The binder covers a surface of strands, neighbouring loops and the end of a helix on a SiaC family regulatory phosphoprotein domain-containing protein from Ekhidna. The sequence shown may be just one domain of this target.

Target sequence: MSENEDVIPSVRFNPSTGLLKIEGRSAMRDVQDFYLPIIEQVKNTTVPTFIVEIKLEHFDTGTMKCLFLLMKELKEKQAMGAMIMVRWFSEAGDEDHRELGEDLESRSDLKFNYVSK

Starting antibody Fv: VH: QVQLQQSGPELVRPGASVKMSCKASGYVSRIPFNHWVKQRPGQALEWIGMIDTKTGLATLNQKFRGKATLNVDKSSNTAYMQLSSLTSEDSAVYYCARLGNGRGYWGQGTTLTVSS VL: DIQMTQSPASLSASVGETVTITCRASENIYELLTWYQQKQGKSPQLLVYNGGNLTEGVPSRFSGSGSGTQFSLKINSLQPEDFGGYFCQHLNNGSMTFGGGTKLEVK

Every structure and binding effect here is computed, and none is measured. Numbering runs sequentially along each chain. Binder residues are labelled heavy-chain or light-chain, and unlabelled residues are the target's. Each step edits the parent sequence, the best design so far.

## Step 1: light-chain L32I

Q: Light-chain L32, in CDR-L1, rests against strand residues T49, I51 and M85. Which way does L32I shift affinity?

A: Downward; predicted affinity drops. Isoleucine keeps I51 and M85 but loses T49, and heavy-chain contacts with A79, G81 and I84 disappear. Branching nearer the backbone may shift how the antibody sits.

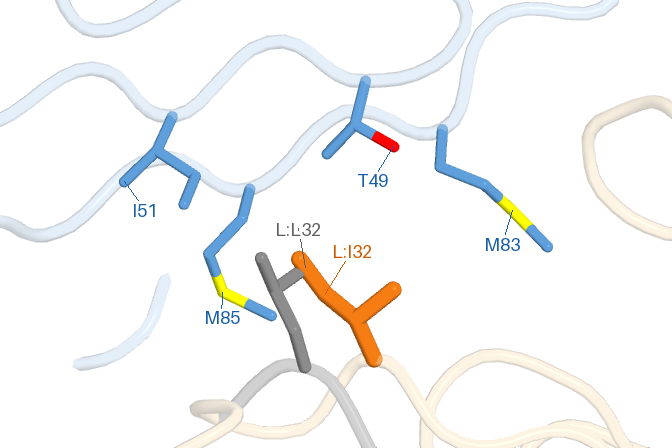
Light-chain L32I near T49, I51 and M85, with the old side chain gray, the new one orange and target residues blue. Here and below, any dashes link polar atoms that lie close in one sampled model; the text follows the consensus of the predictions, so the two can differ.

## Step 2: heavy-chain N101S

Q: Heavy-chain N101, in CDR-H3, contacts Q78, M83 and I84 and hydrogen-bonds to the I84 backbone. Can N101S out-bind the parent sequence?

A: Yes, by a large predicted margin, and the edit is carried forward. Serine keeps the I84 hydrogen bond and adds a backbone-to-backbone one with A82. The smaller side chain probably lets the loop settle closer.

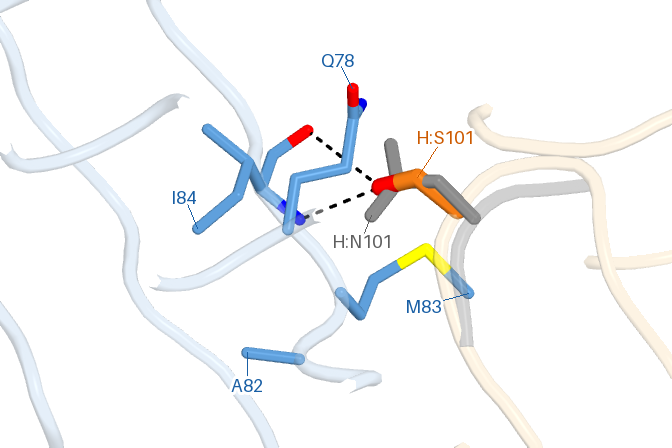
Heavy-chain N101S with Q78, A82, M83 and I84.

## Step 3: heavy-chain K54T

Q: Heavy-chain K54, in CDR-H2, has no lasting contact with the target. Does K54T help or hurt?

A: It hurts predicted binding. Threonine makes no lasting contact either, so the contacts leave this loss unexplained.

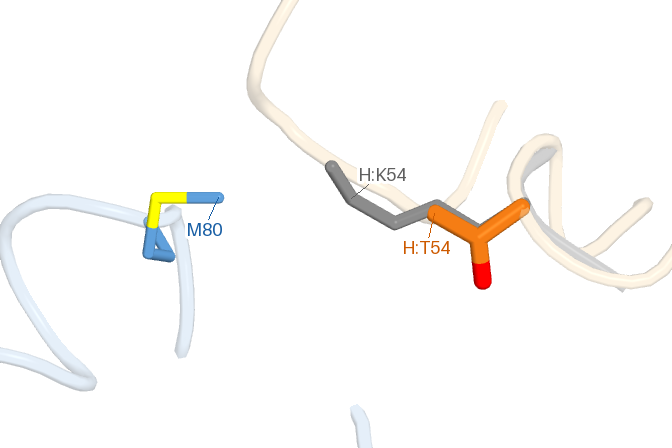
Heavy-chain K54T, shown with M80.

## Step 4: heavy-chain F33V+R103Y, light-chain N93L

Q: Heavy-chain F33, in CDR-H1, covers the T46, V47 and P48 loop, while heavy-chain R103 makes no regular contact. Light-chain N93, in CDR-L3, hydrogen-bonds to the backbones of S16, T17 and T49. True or false: heavy-chain F33V+R103Y with light-chain N93L strengthens binding.

A: False; predicted binding gets far weaker, and no reliable bound arrangement emerges. Valine removes a broad ring, and leucine's side chain cannot hydrogen-bond. Either could matter, but the edits are not separated.

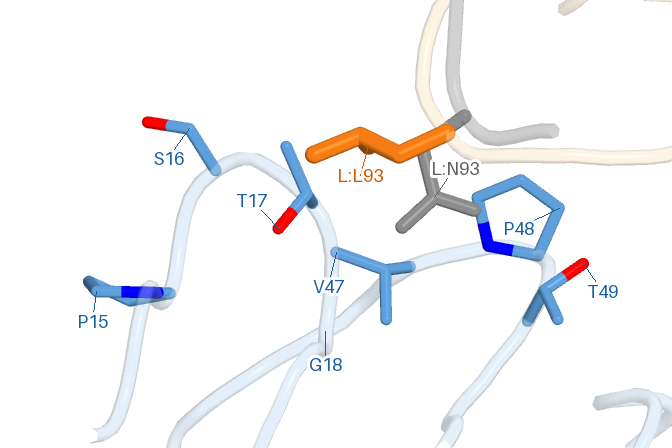
Light-chain N93L among S16, T17, V47, P48 and T49.

## Step 5: light-chain N50M

Q: Light-chain N50, in CDR-L2, touches M85 and hydrogen-bonds to the I84 backbone and, through its own backbone, to N113. Where does N50M send affinity?

A: Downward; affinity likely drops. Methionine contacts M83 and M85, but both hydrogen bonds vanish, as does the one from heavy-chain S101 to A82. Nonpolar contact seems a poor substitute for pairing with this strand's backbone.

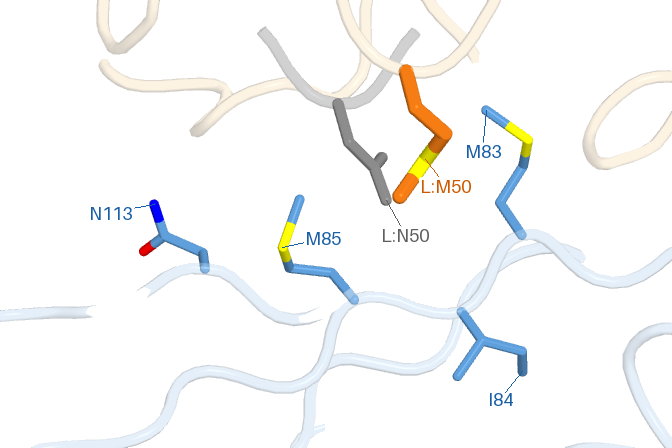
Light-chain N50M with M83, I84, M85 and N113.

## Step 6: heavy-chain F33M

Q: Heavy-chain F33 spans T46, V47 and P48. Can F33M out-bind the parent sequence?

A: No, it is predicted to fall far short. Methionine reaches only P48. A slim, flexible side chain apparently cannot replace the ring's fit against this loop.

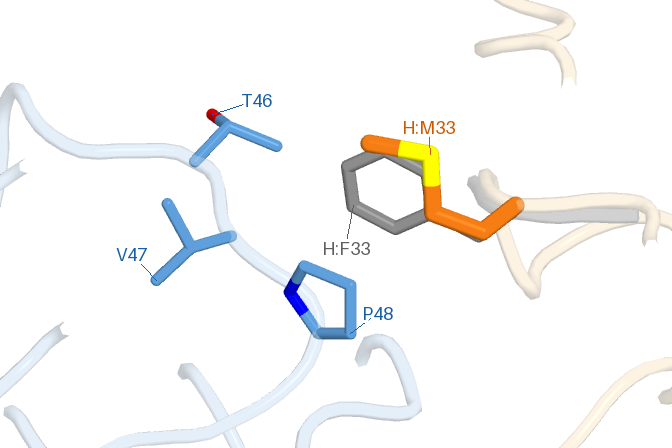
Heavy-chain F33M beside T46, V47 and P48.

## Step 7: light-chain N53F

Q: Light-chain N53, in CDR-L2, lies against loop residue K111. Does N53F help or hurt?

A: It helps predicted binding and joins the parent sequence. Phenylalanine keeps K111 and also reaches N113. The ring probably offers more surface to lysine's long hydrocarbon stem and the adjoining strand.

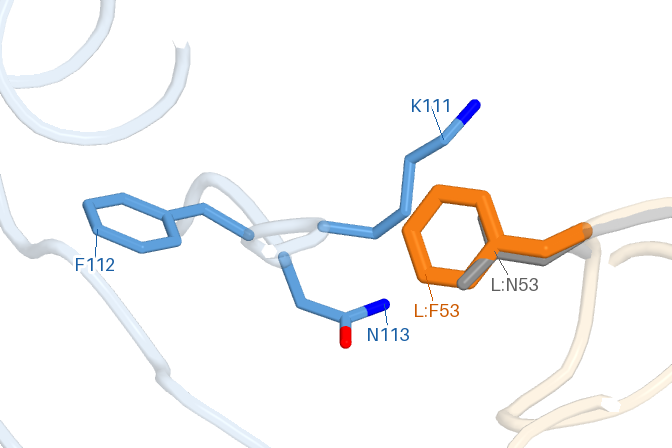
Light-chain N53F with K111, F112 and N113.

## Step 8: heavy-chain R30D, light-chain N50R+N93T

Q: Heavy-chain R30 only grazes M80. Light-chain N50 hydrogen-bonds to I84 and N113, and light-chain N93 to S16, T17 and T49. True or false: heavy-chain R30D with light-chain N50R+N93T strengthens binding.

A: False; computed binding is far weaker, and the antibody cannot be placed reliably. Replacing both backbone-binding asparagines is a plausible cause, though no edit can be singled out.

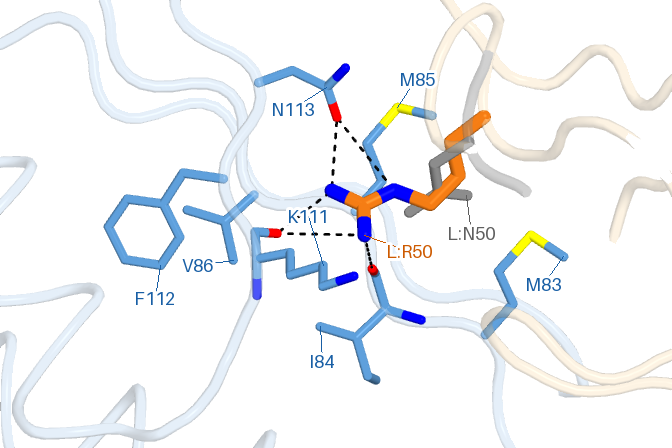
Light-chain N50R near I84, M85, K111 and N113.

## Step 9: heavy-chain R30A

Q: Heavy-chain R30, in CDR-H1, brushes M80 at the helix end. Which way does R30A move affinity?

A: Neither way; affinity is likely unchanged, and the parent sequence stays. Alanine brushes M80 too, suggesting that arginine's length and charge add little.

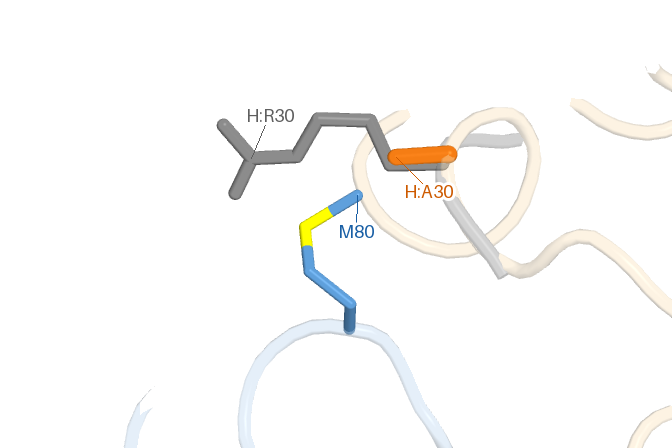
Heavy-chain R30A beside M80.

## Step 10: heavy-chain G100S

Q: Heavy-chain G100, in CDR-H3, skims G81, A82 and M83. Can G100S out-bind the parent sequence?

A: No, the prediction is a tie, and the edit is set aside. Serine makes firmer contact with G81, while heavy-chain S101 loses M83. The gain and loss may cancel.

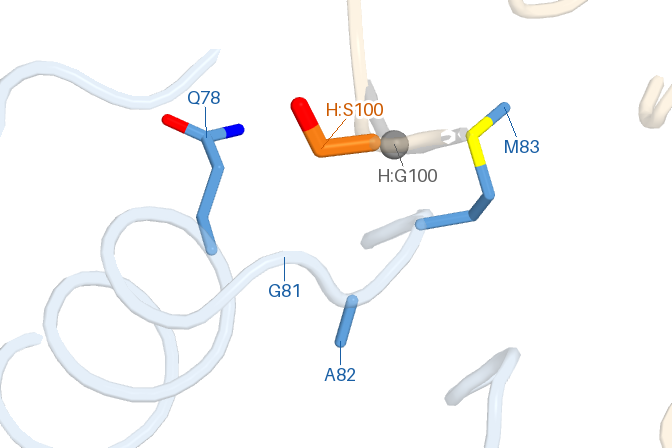
Heavy-chain G100S near G81, A82 and M83.

## Step 11: heavy-chain F33W+S101F, light-chain F53D

Q: Heavy-chain F33 covers T46 through P48, heavy-chain S101 hydrogen-bonds to A82 and I84, and light-chain F53 contacts K111 and N113. Does heavy-chain F33W+S101F with light-chain F53D help or hurt?

A: It hurts greatly in the prediction. Tryptophan adds contact with A82, and aspartate gains a salt bridge to K111 while losing N113. Heavy-chain F101 makes neither of serine's hydrogen bonds. Its bulk may hold the loop away, but the edits' effects cannot be separated.

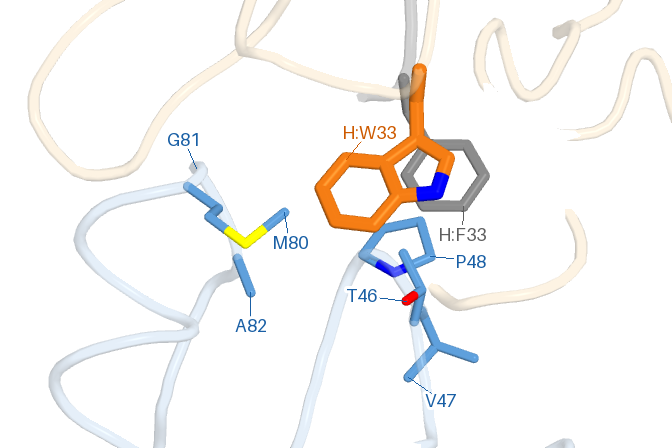
Heavy-chain F33W with T46, V47, P48 and A82.

## Step 12: heavy-chain F33L

Q: Heavy-chain F33 lays its ring against T46, V47 and P48. True or false: F33L strengthens binding.

A: False; modelled binding gets far weaker. Leucine touches the same residues, yet contacts shift elsewhere, and light-chain N50 loses its hydrogen bond to N113. As with methionine, being hydrophobic seems insufficient without phenylalanine's flat shape.

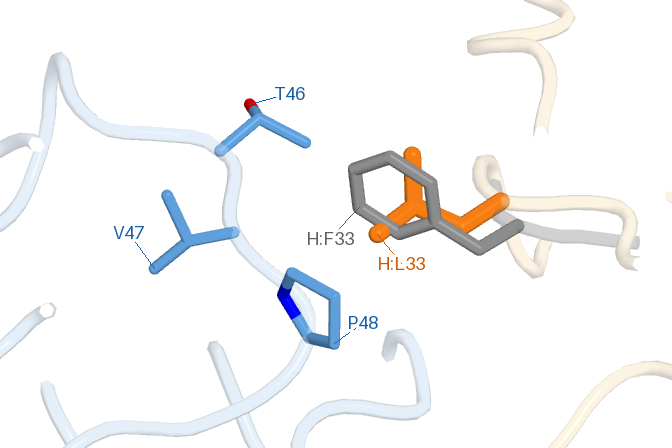
Heavy-chain F33L against T46, V47 and P48.

## Step 13: light-chain N92Q

Q: Light-chain N92, in CDR-L3, makes only glancing contact with P48 and T49. In which direction does N92Q shift affinity?

A: Downward; expected affinity falls. Glutamine grazes T49 and I51, while neighbouring light-chain N93 loses its hydrogen bonds to S16 and T17. The longer side chain may disturb the loop that positions that asparagine.

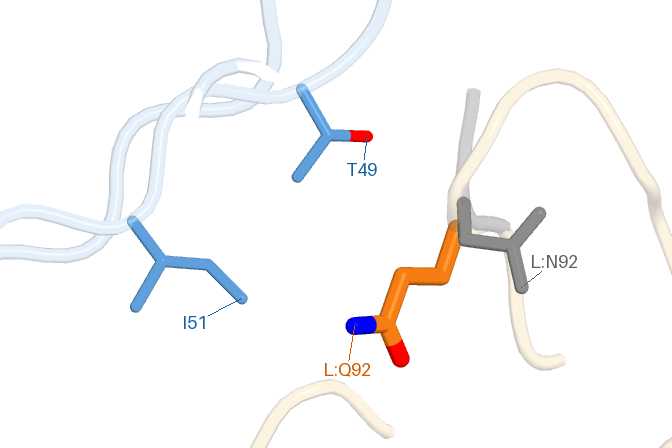
Light-chain N92Q near T49 and I51.

## Step 14: heavy-chain I31Q, light-chain Y30P+L91Y

Q: Heavy-chain I31 touches G81, and light-chain Y30 lies on I51 and R87. Light-chain L91 contacts P48 and hydrogen-bonds to T49 through its backbone. Can heavy-chain I31Q with light-chain Y30P+L91Y out-bind the parent sequence?

A: No, predicted binding falls far short. Glutamine keeps G81, proline loses R87, and the new tyrosine trades P48 and T49 for M83. Light-chain E31 also loses M85 and N113. The light chain's fit seems disrupted, with no single edit clearly responsible.

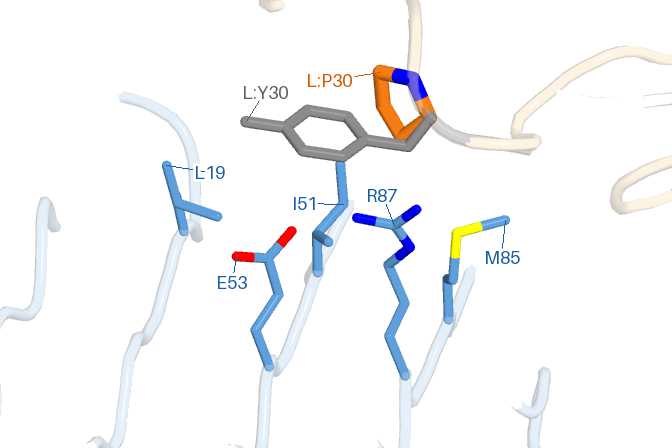
Light-chain Y30P with I51, E53, M85 and R87.

## Step 15: heavy-chain I31M+G100S, light-chain Y30K

Q: Heavy-chain I31 contacts G81, heavy-chain G100 skims the same loop, and light-chain Y30, in CDR-L1, covers I51 and R87. Does heavy-chain I31M+G100S with light-chain Y30K help or hurt?

A: It helps in the prediction, and all three edits enter the parent sequence. Methionine keeps G81, and serine contacts G81 and A82. Lysine retains I51 and R87 and gains a salt bridge to E53, which may outweigh repulsion from R87. Heavy-chain G100S alone ties, hinting that the gain needs at least one of the other edits.

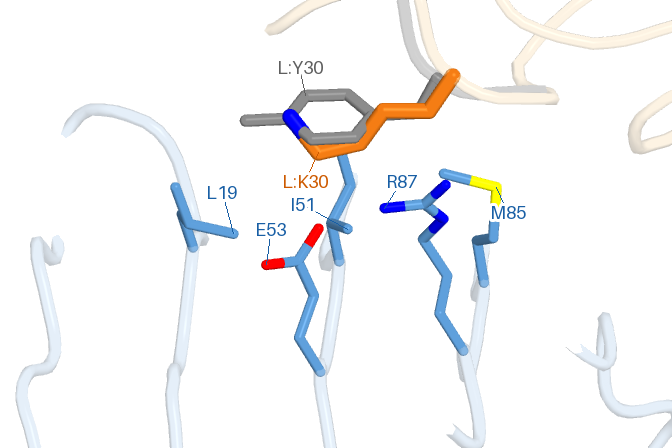
Light-chain Y30K with I51, E53 and R87.

## Step 16: heavy-chain P32F+K54S+S101A

Q: Heavy-chain P32 touches T46, heavy-chain K54 has no stable contact, and heavy-chain S101 hydrogen-bonds to A82 and I84. True or false: P32F+K54S+S101A strengthens binding.

A: False; predicted binding is essentially unchanged, so the parent sequence stays. Phenylalanine adds contact and a backbone hydrogen bond with M80, and heavy-chain S54 remains unengaged. Alanine loses the I84 hydrogen bond, keeps the A82 one and gains a backbone bond to Q78. A small residue appears tolerable there, although opposing effects could be hidden.

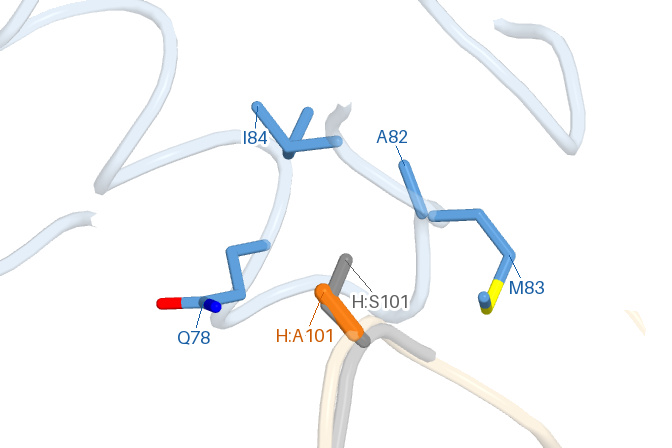
Heavy-chain S101A with Q78, A82, M83 and I84.

## Step 17: heavy-chain Y27K

Q: Heavy-chain Y27, in CDR-H1, rests on A79 and hydrogen-bonds to its backbone. Which way does Y27K shift affinity?

A: Neither way; affinity is likely unchanged, and the edit is not kept. Lysine makes no lasting contact, so the tyrosine's hold on the helix end probably contributes little.

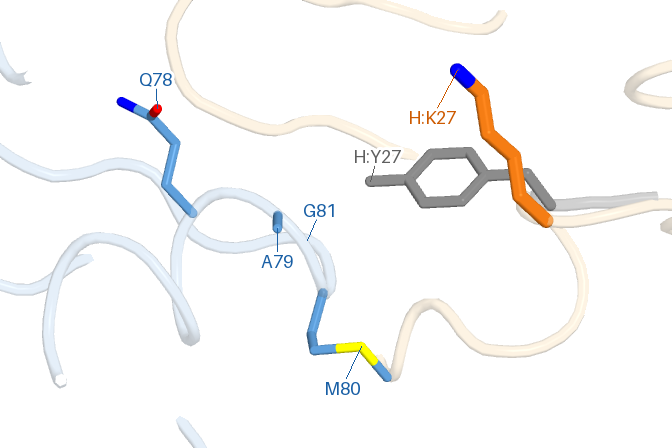
Heavy-chain Y27K near A79, M80 and G81.

## The resulting design

The best design comes from step 15 and carries heavy-chain I31M+G100S+N101S and light-chain Y30K+N53F. It is predicted to bind far better than the starting antibody, with a confidently modelled interface.

Final sequence: VH: QVQLQQSGPELVRPGASVKMSCKASGYVSRMPFNHWVKQRPGQALEWIGMIDTKTGLATLNQKFRGKATLNVDKSSNTAYMQLSSLTSEDSAVYYCARLSSGRGYWGQGTTLTVSS VL: DIQMTQSPASLSASVGETVTITCRASENIKELLTWYQQKQGKSPQLLVYNGGFLTEGVPSRFSGSGSGTQFSLKINSLQPEDFGGYFCQHLNNGSMTFGGGTKLEVK

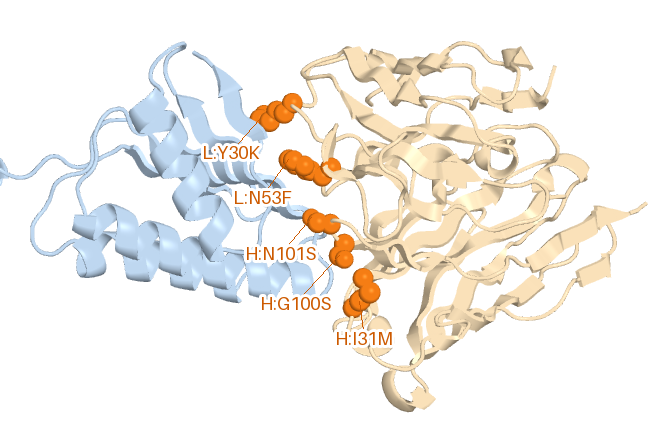
The whole final complex, with the target pale blue, the binder pale orange and side chains that differ from the start as orange spheres.

## What this target wants

The predictions favor phenylalanine at heavy-chain 33 against T46, V47 and P48, and a small residue at heavy-chain 101, with serine best supported, to meet the A82 and I84 backbones. They also favor keeping the asparagines at light-chain 50 and 93, which hydrogen-bond to exposed target backbone, though the latter is only replaced alongside other edits.

Across the strands, they prefer leucine to isoleucine at light-chain 32, and phenylalanine to asparagine at light-chain 53, beside K111 and N113. Lysine at light-chain 30, facing E53, is supported only in combination. Heavy-chain 27 and 30 appear more forgiving.

The predictions argue against aliphatic replacements at heavy-chain 33, methionine at light-chain 50, a longer amide at light-chain 92, threonine at heavy-chain 54 and, more tentatively, bulk at heavy-chain 101.